Designing an antibody Fv against a HicA family toxin

The starting design is an antibody Fv that sits across a helix and neighbouring strand of its target, the type II toxin-antitoxin system HicA family toxin from Campylobacter concisus. All structures and binding effects here are computed predictions, not measurements.

Target sequence: MPYEDRVDKLVKKIRKSIKNVRFDDLKKILEAIGYDCIKRNTGSHHTFRKEGHLPLVIPKANPVNPAYVRIVLEVYDNHTSL

Starting design: VH: QVQLVQSGAEVKKPGSSVKVSCKASGGTFRNYTYSWVRQAPGQGLEWMGSIRPRRGTTNYAQKFQGRVTITADESTSTAYMELSSLRSEDTAVYYCARRYIIALLHWGQGTLVTVSS VL: DIQMTQSPSSVSASVGDRVTITCRASQGSDIFANWYQQKPGKAPKLLIYAASNLLSGVPSRFSGSGSGTDFTLTISSLQPEDFATYYCQQNDKPITFGQGTKVEIK

This is the structural model for those sequences.
Amino acid sequence: MPYEDRVDKLVKKIRKSIKNVRFDDLKKILEAIGYDCIKRNTGSHHTFRKEGHLPLVIPKANPVNPAYVRIVLEVYDNHTSL
Amino acid sequence: QVQLVQSGAEVKKPGSSVKVSCKASGGTFRNYTYSWVRQAPGQGLEWMGSIRPRRGTTNYAQKFQGRVTITADESTSTAYMELSSLRSEDTAVYYCARRYIIALLHWGQGTLVTVSS
Amino acid sequence: DIQMTQSPSSVSASVGDRVTITCRASQGSDIFANWYQQKPGKAPKLLIYAASNLLSGVPSRFSGSGSGTDFTLTISSLQPEDFATYYCQQNDKPITFGQGTKVEIK
């Protein structure tokens, strides 16, 4: 629960508007629920991994495409009990 | 291990209703979206609707609006799909599937529903 | 609603051939396609999620690509066990599937 508390205000803000979301905000959310960010030599895309979960590949862009914001919000919801 | 186990095959008459169950194990039932997808013999996959048990939020395909009801029981970790006013065209295998990220990762074994007079 | 149109409806190919299946969305710019394999009498099996991500345990001969409205599943060297029907699926509201592509091994 401590990880979810760290980003709860950020998630609530993003739910109100998924446009103009920064990559670092999504990274904070995913790291707070236990994902590790793994950089690759091949460019702008960042891979987020968590044992027992499907990896997420998200391009580093500002703003991030809303399709990726929706994915991160769903993953957050899958990890939170409330 | 996530596992979805569906109720058994059913034979129904036109005009009746059918209710198929999907019992989930593994993971937190209320946190995921469960979809129902059917497949008529020799045909493709057809999404019918979904539910997120946490709030009971449902979405239905327009084709089934008014005939389908999707529910969930958190105490038994079971999702249900009820289809009313059955016709012969409703003969199909009915699958439940759990959404993971943006895809349907976990599928039940399917439930054959045969509608015949 | 977003319609997903697959092409071709069927393909007959030899072991070792490269097979390409395409899927086009009728609209949308912020969608992803997922790809499923289904063998007779079995539930569909996820192969690729979010256009290009290969599910663990799926052979590396399978790959996905595409963005916007055009998506592609490729089997780089067809094997006998790849005889199946393949479906694309877009993840927006409502969820819709392509009509399927049957792959037959000669």

HC and LC mark the binder's heavy and light chains, and residues without either tag are the target's. Numbering is sequential along each chain.

At the centre, HC Tyr100, HC Ile101 and HC Ile102 cover a largely hydrophobic patch formed by His53, Leu54, Leu56 and Ile71, while HC Arg99 pairs with Glu74. The other heavy-chain loops reach Asn78 and the target's tail. The light chain rests against Leu54 and the helix around Ala67.

1. What does HC I101S with LC Y49T do? HC Ile101 lies against Leu54 and Leu56, while LC Tyr49 touches Leu54 and hydrogen-bonds to the Pro55 backbone. Result: The pair is predicted to be severely damaging. No reliable pose emerges, perhaps because two small polar side chains cover the leucines poorly.

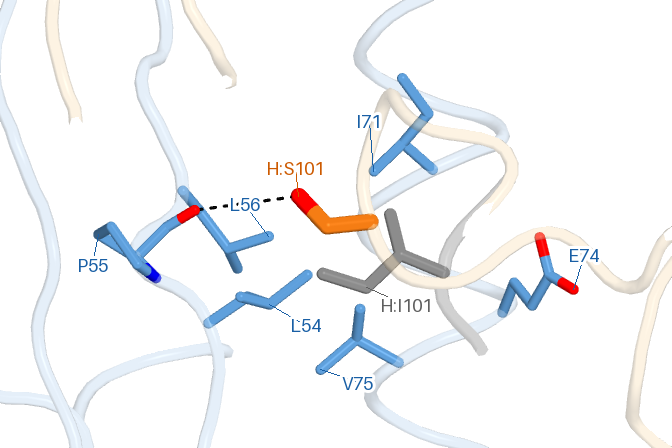
HC I101S near Leu54, Leu56 and Ile71, with the old side chain gray, the new one orange and target residues blue. These views use one predicted model apiece and draw its polar contacts as dashes; some don't hold up in repeat predictions, and the text doesn't count them.

2. How does HC Y32H with LC D30A fare? HC Tyr32 rests on Asn78, and LC Asp30 on Ala67. Result: It comes out far behind in the prediction. The binder cannot be placed with confidence, so there are no contacts to show which change matters.

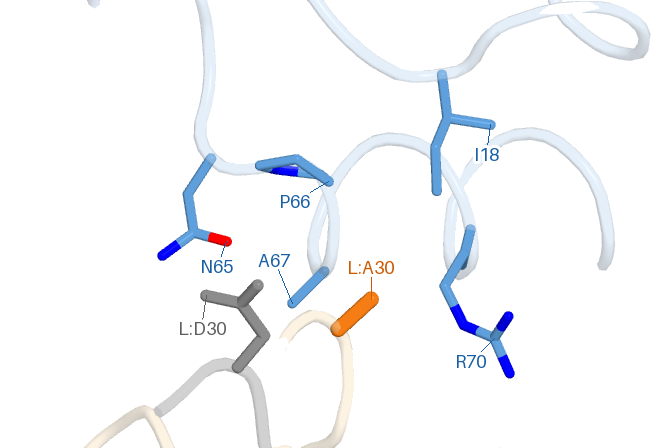
LC D30A beside Asn65, Ala67 and Arg70.

3. What follows from HC R54M with LC L55F? HC Arg54 hydrogen-bonds to the backbone of Thr80 and Ser81 and leans on Ser81 and Leu82. LC Leu55 touches Leu54. Result: The changes are predicted to be damaging. Both new residues keep the packing, but methionine's side chain cannot donate hydrogen bonds, which probably loosens the hold on the tail.

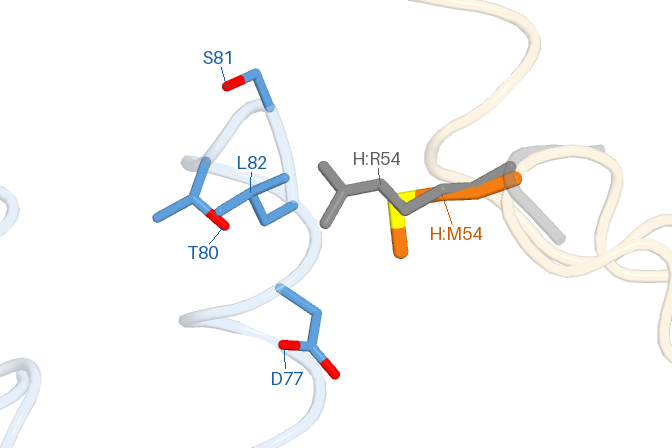
HC R54M beside Thr80, Ser81 and Leu82.

4. What about HC R54Y/R99Y with LC Y49I? HC Arg54 holds the tail, HC Arg99 forms a salt bridge with Glu74, and LC Tyr49 meets Leu54 and Pro55. Result: This variant falls far behind in the prediction and has no dependable pose. Giving up a charge pair along with hydrogen-bonding groups is a plausible cause.

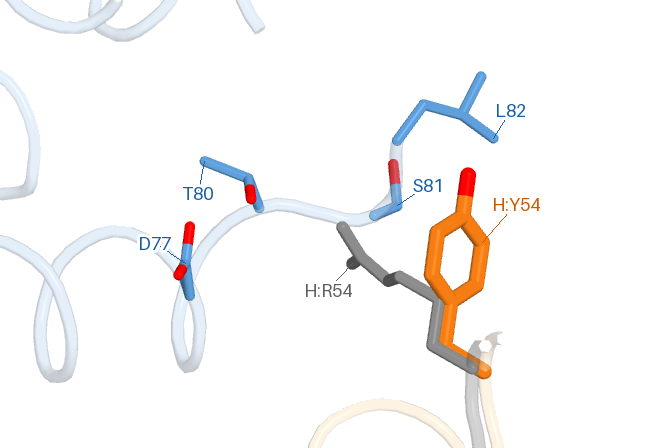
HC R54Y laid onto the earlier design's pose, near Asp77, Thr80 and Ser81.

5. Where does HC L105V with LC F32D/Y49L lead? HC Leu105 grazes Leu54, LC Phe32 covers Ala67, Tyr68 and Ile71, and LC Tyr49 meets Leu54 and Pro55. Result: The set is predicted to be highly damaging. No trustworthy placement is found, though a charged aspartate would be expected to suit that nonpolar surface poorly.

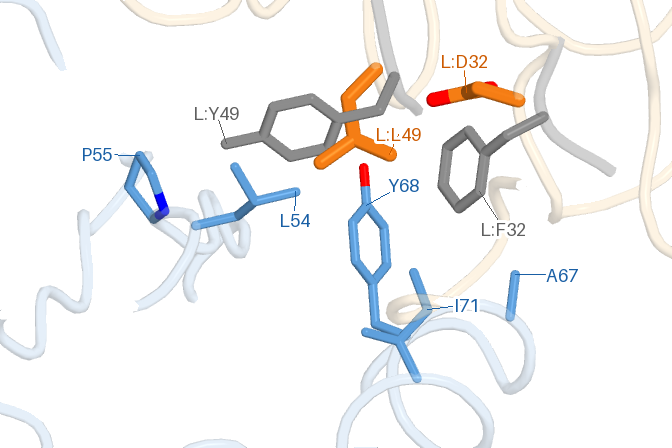
LC F32D/Y49L laid onto the earlier design's pose, with Leu54, Pro55, Ala67, Tyr68 and Ile71.

6. What happens with HC I101G and LC S29V/D30N? HC Ile101 lies against Leu54 and Leu56, LC Ser29 has no lasting contact, and LC Asp30 touches Ala67. Result: The design comes out ahead in the prediction and becomes the running best. The HC Gly101 backbone hydrogen-bonds to Asn78, LC Asn30 brushes Asn65 and Ala67, and LC Val29 finds no steady partner. HC Tyr100 gains Tyr35 and Val75, and HC Arg52 pairs with Asp77, although HC Arg54 and HC Arg99 lose some contact. Glycine may let the loop settle closer, but its effect is not isolated.

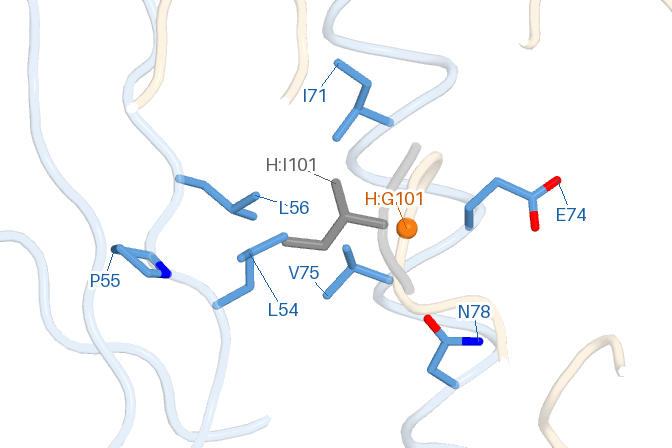
HC I101G among Leu54, Leu56, Val75 and Asn78.

7. How does HC I102L with LC Y49E compare? HC Ile102 touches Ile71, and LC Tyr49 now lies on Leu54 and Leu56, bonding to the backbone of Pro55 and Leu56. Result: It comes out behind the running best in the prediction. The binder shifts: HC Leu102 meets Ala67, Arg70 and Ile71, LC Glu49 only skims Ile71, and HC Asn31 leaves Asn78 for His53 and His79. Losing the tyrosine's anchorage may allow the slide.

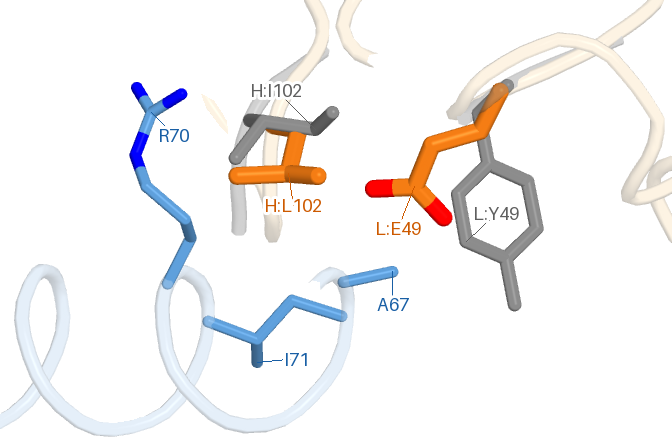
LC Y49E and HC I102L near Ala67, Arg70 and Ile71, with the old binder laid onto the new pose.

8. What is the effect of HC Y32G/R54K? HC Tyr32 packs against Asn78 and bonds to its backbone. HC Arg54 pairs with Asp77, touches Ser81 and bonds to the backbone of Asp77, Thr80 and Leu82. Result: Together they are predicted to be very damaging, leaving the pose uncertain. Glycine has no ring to pack, and lysine probably cannot reproduce arginine's spread of hydrogen bonds.

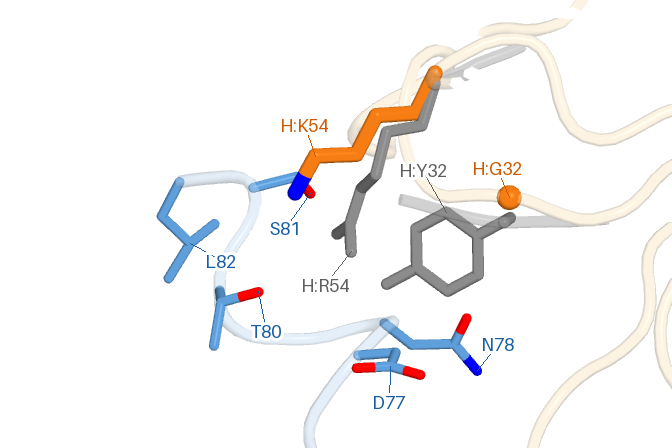
HC Y32G/R54K beside Asp77, Asn78, Thr80 and Leu82.

9. What comes of HC N31S/I102L with LC D92Y? HC Asn31 hydrogen-bonds to Asn78, Thr80 and Ser81, HC Ile102 touches Ile71, and LC Asp92 forms a salt bridge with Arg70. Result: The prediction puts this variant far behind. HC Ser31 loses the bonds to Ser81 and the Asn78 backbone, HC Leu102 keeps Ile71, and LC Tyr92 hardly reaches Arg70. The thinner hydrogen bonding or the tyrosine's bulk could be responsible.

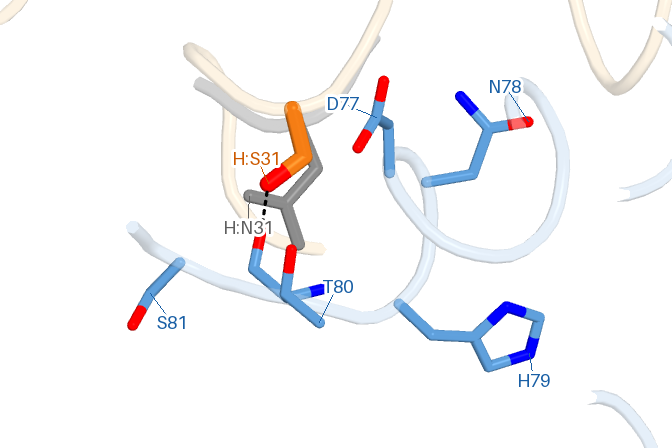
HC N31S near Asn78, Thr80 and Ser81.

10. How does HC R55Y with LC D92S turn out? HC Arg55 has no persistent contact, while LC Asp92 pairs with Arg70. Result: The pair is predicted to be advantageous and is carried forward. HC Tyr55 also lacks a steady partner, LC Ser92 only brushes Arg70, and HC Arg99 now sits near that residue's like charge. These contacts do not explain the gain.

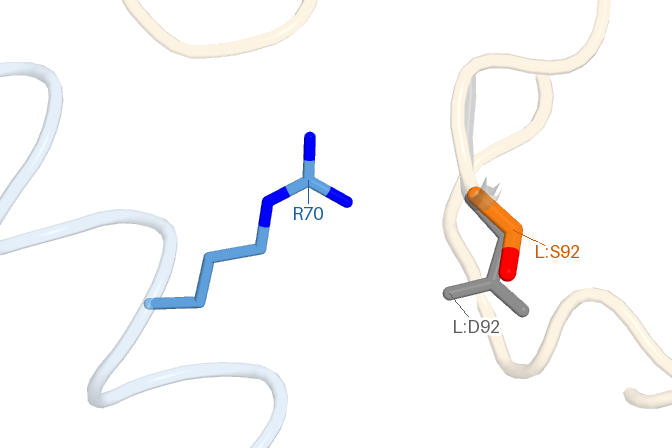
LC D92S beside Arg70.

11. What does HC R30K/R54S/G101P bring? HC Arg30 grazes Leu82, HC Arg54 bonds to the Leu82 backbone, and HC Gly101 bonds to Asn78. Result: It is predicted to be strongly damaging. HC Lys30 skims Ser81, HC Ser54 lets go of the tail, and HC Pro101 touches Ile71 instead of Asn78. HC Tyr32, HC Arg52 and HC Tyr100 also lose polar contacts. Proline is rigid and lacks a backbone NH, so it may disrupt this network.

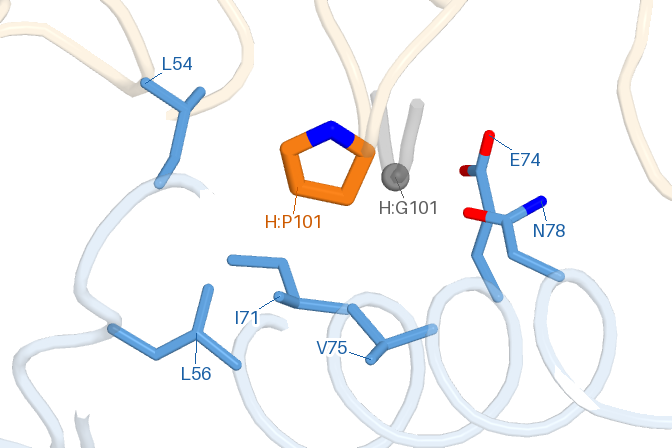
HC G101P among Ile71, Glu74, Val75 and Asn78.

12. What if HC I102L is paired with LC F32L? HC Ile102 now only skims Arg70 and Ile71, while LC Phe32 covers both and Ala67. Result: This design comes out ahead in the prediction and takes over as the running best. HC Leu102 packs against Arg70, Ile71 and Glu74, and LC Leu32 keeps the ring's partners. LC Asn30 bonds to Asn65, and LC Ser92 replaces LC Asn91 in a backbone bond to Arg70. The two leucines may fit the helix more snugly together.

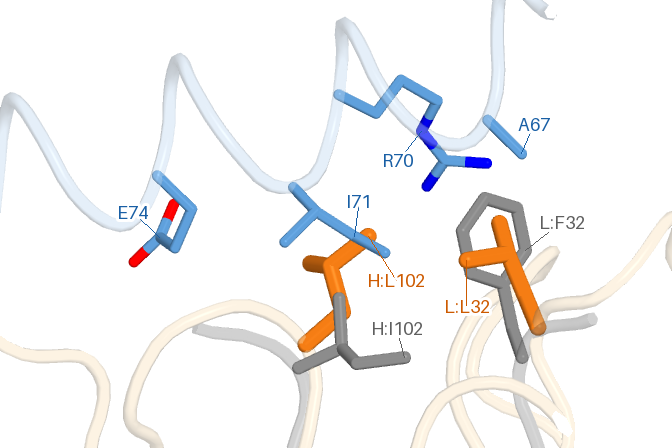
LC F32L and HC I102L with Ala67, Arg70, Ile71 and Glu74.

13. How do HC N31R/L105T and LC N53D fare? HC Asn31 engages Asp77, Asn78 and Thr80, HC Leu105 rests on Leu54, and LC Asn53 on Val57. Result: They land far behind in the prediction. HC Arg31 still reaches Asn78 and Thr80, and LC Asp53 keeps Val57, but HC Thr105 loses Leu54 and HC Tyr100 its bond to His79. Reduced cover over Leu54 may contribute.

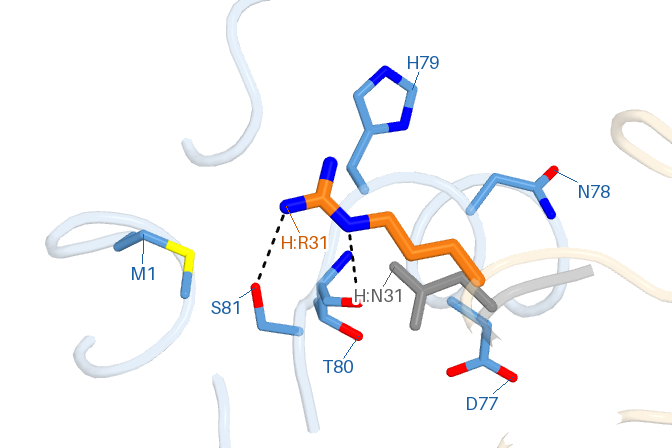
HC N31R near Asp77, Asn78, His79 and Thr80.

14. What happens with HC R54K/R99S? HC Arg54 bonds to the Leu82 backbone, and HC Arg99 pairs with Glu74. Result: The combination is predicted to be severely damaging, and no convincing pose forms. Serine cannot make the salt bridge, which is likely part of the cost.

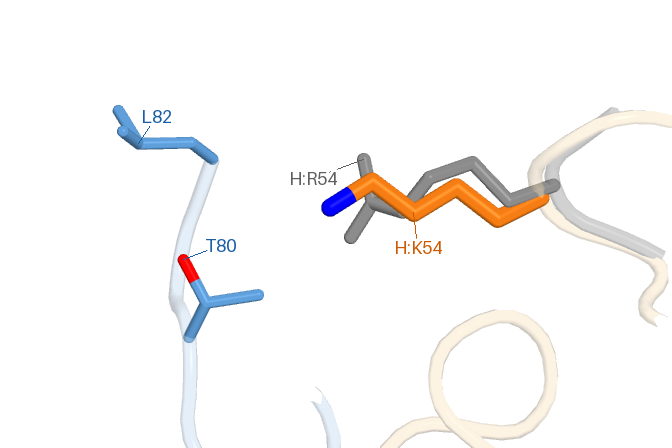
HC R54K laid onto the earlier design's pose, beside Thr80 and Leu82.

15. Where does HC R54T with LC L32Y/L55F stand? HC Arg54 holds Leu82, LC Leu32 covers Ala67, Arg70 and Ile71, and LC Leu55 touches Leu54. Result: In the prediction it comes out far behind. LC Phe55 keeps Leu54, but HC Thr54 releases the tail, LC Tyr32 misses Ile71, and HC Tyr32 loses its bond to Asn78. These losses probably add up.

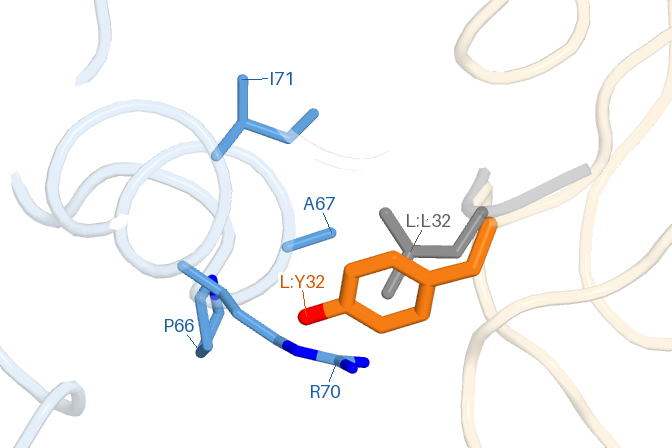
LC L32Y beside Ala67, Arg70 and Ile71.

16. What does HC R52H with LC N30F/N53D do? HC Arg52 pairs with Glu74, LC Asn30 meets Asn65 and Ala67, and LC Asn53 touches Val57. Result: The set is predicted to be very damaging. The binder moves, with LC Phe30 against His45 and Val57 and LC Asp53 paired with Arg49. HC His52 scarcely reaches Glu74, and HC Asn31 loses contacts with Asn78 and Thr80. The new interactions apparently cannot repay those lost.

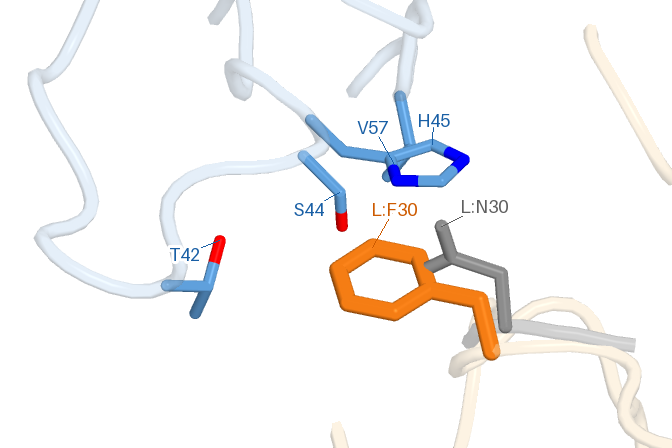
LC N30F near His45 and Val57, with the old binder laid onto the new pose.

The best design overall comes from trial 12. It carries HC R55Y/I101G/I102L and LC S29V/D30N/F32L/D92S, has a confidently modelled interface, and comes out far ahead of the start in the prediction.

Final design: VH: QVQLVQSGAEVKKPGSSVKVSCKASGGTFRNYTYSWVRQAPGQGLEWMGSIRPRYGTTNYAQKFQGRVTITADESTSTAYMELSSLRSEDTAVYYCARRYGLALLHWGQGTLVTVSS VL: DIQMTQSPSSVSASVGDRVTITCRASQGVNILANWYQQKPGKAPKLLIYAASNLLSGVPSRFSGSGSGTDFTLTISSLQPEDFATYYCQQNSKPITFGQGTKVEIK

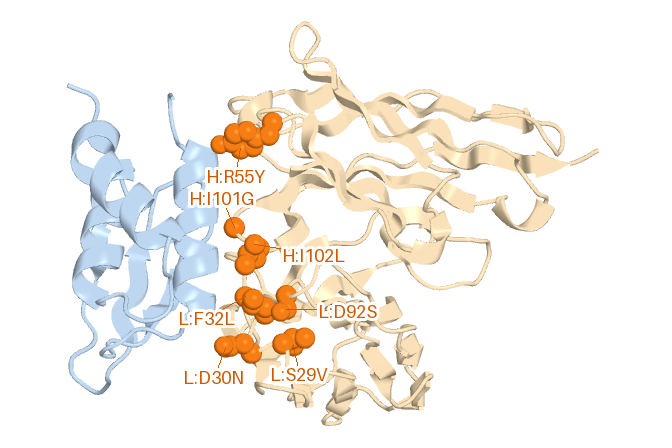
The whole final complex, with the target pale blue, the binder pale orange and side chains that differ from the start as orange spheres.

What does this target want from a binder? Every trial combines changes, so preferences at single positions are inferences. On the hydrophobic patch, the predictions favor tyrosines that both pack and hydrogen-bond, HC Tyr100 and LC Tyr49, with HC Leu105 and LC Leu55 helping to cover Leu54. Around Ile71 they favor the aliphatic pair HC Leu102 and LC Leu32.

On the polar side, they favor HC Arg52 and HC Arg99 facing Glu74, and HC Arg54 bonding to the tail's backbone. Asn78 is held by hydrogen bonds from HC Asn31, HC Tyr32 and the flexible HC Gly101, while the small neutral LC Asn30 and LC Ser92 suit the edge at Asn65 and Arg70.

The predictions disfavor combinations that replace LC Tyr49 or those arginines, even with lysine at HC 54, or that disturb the bonds around Asn78, put proline at HC 101, or set acidic side chains against the hydrophobic patch.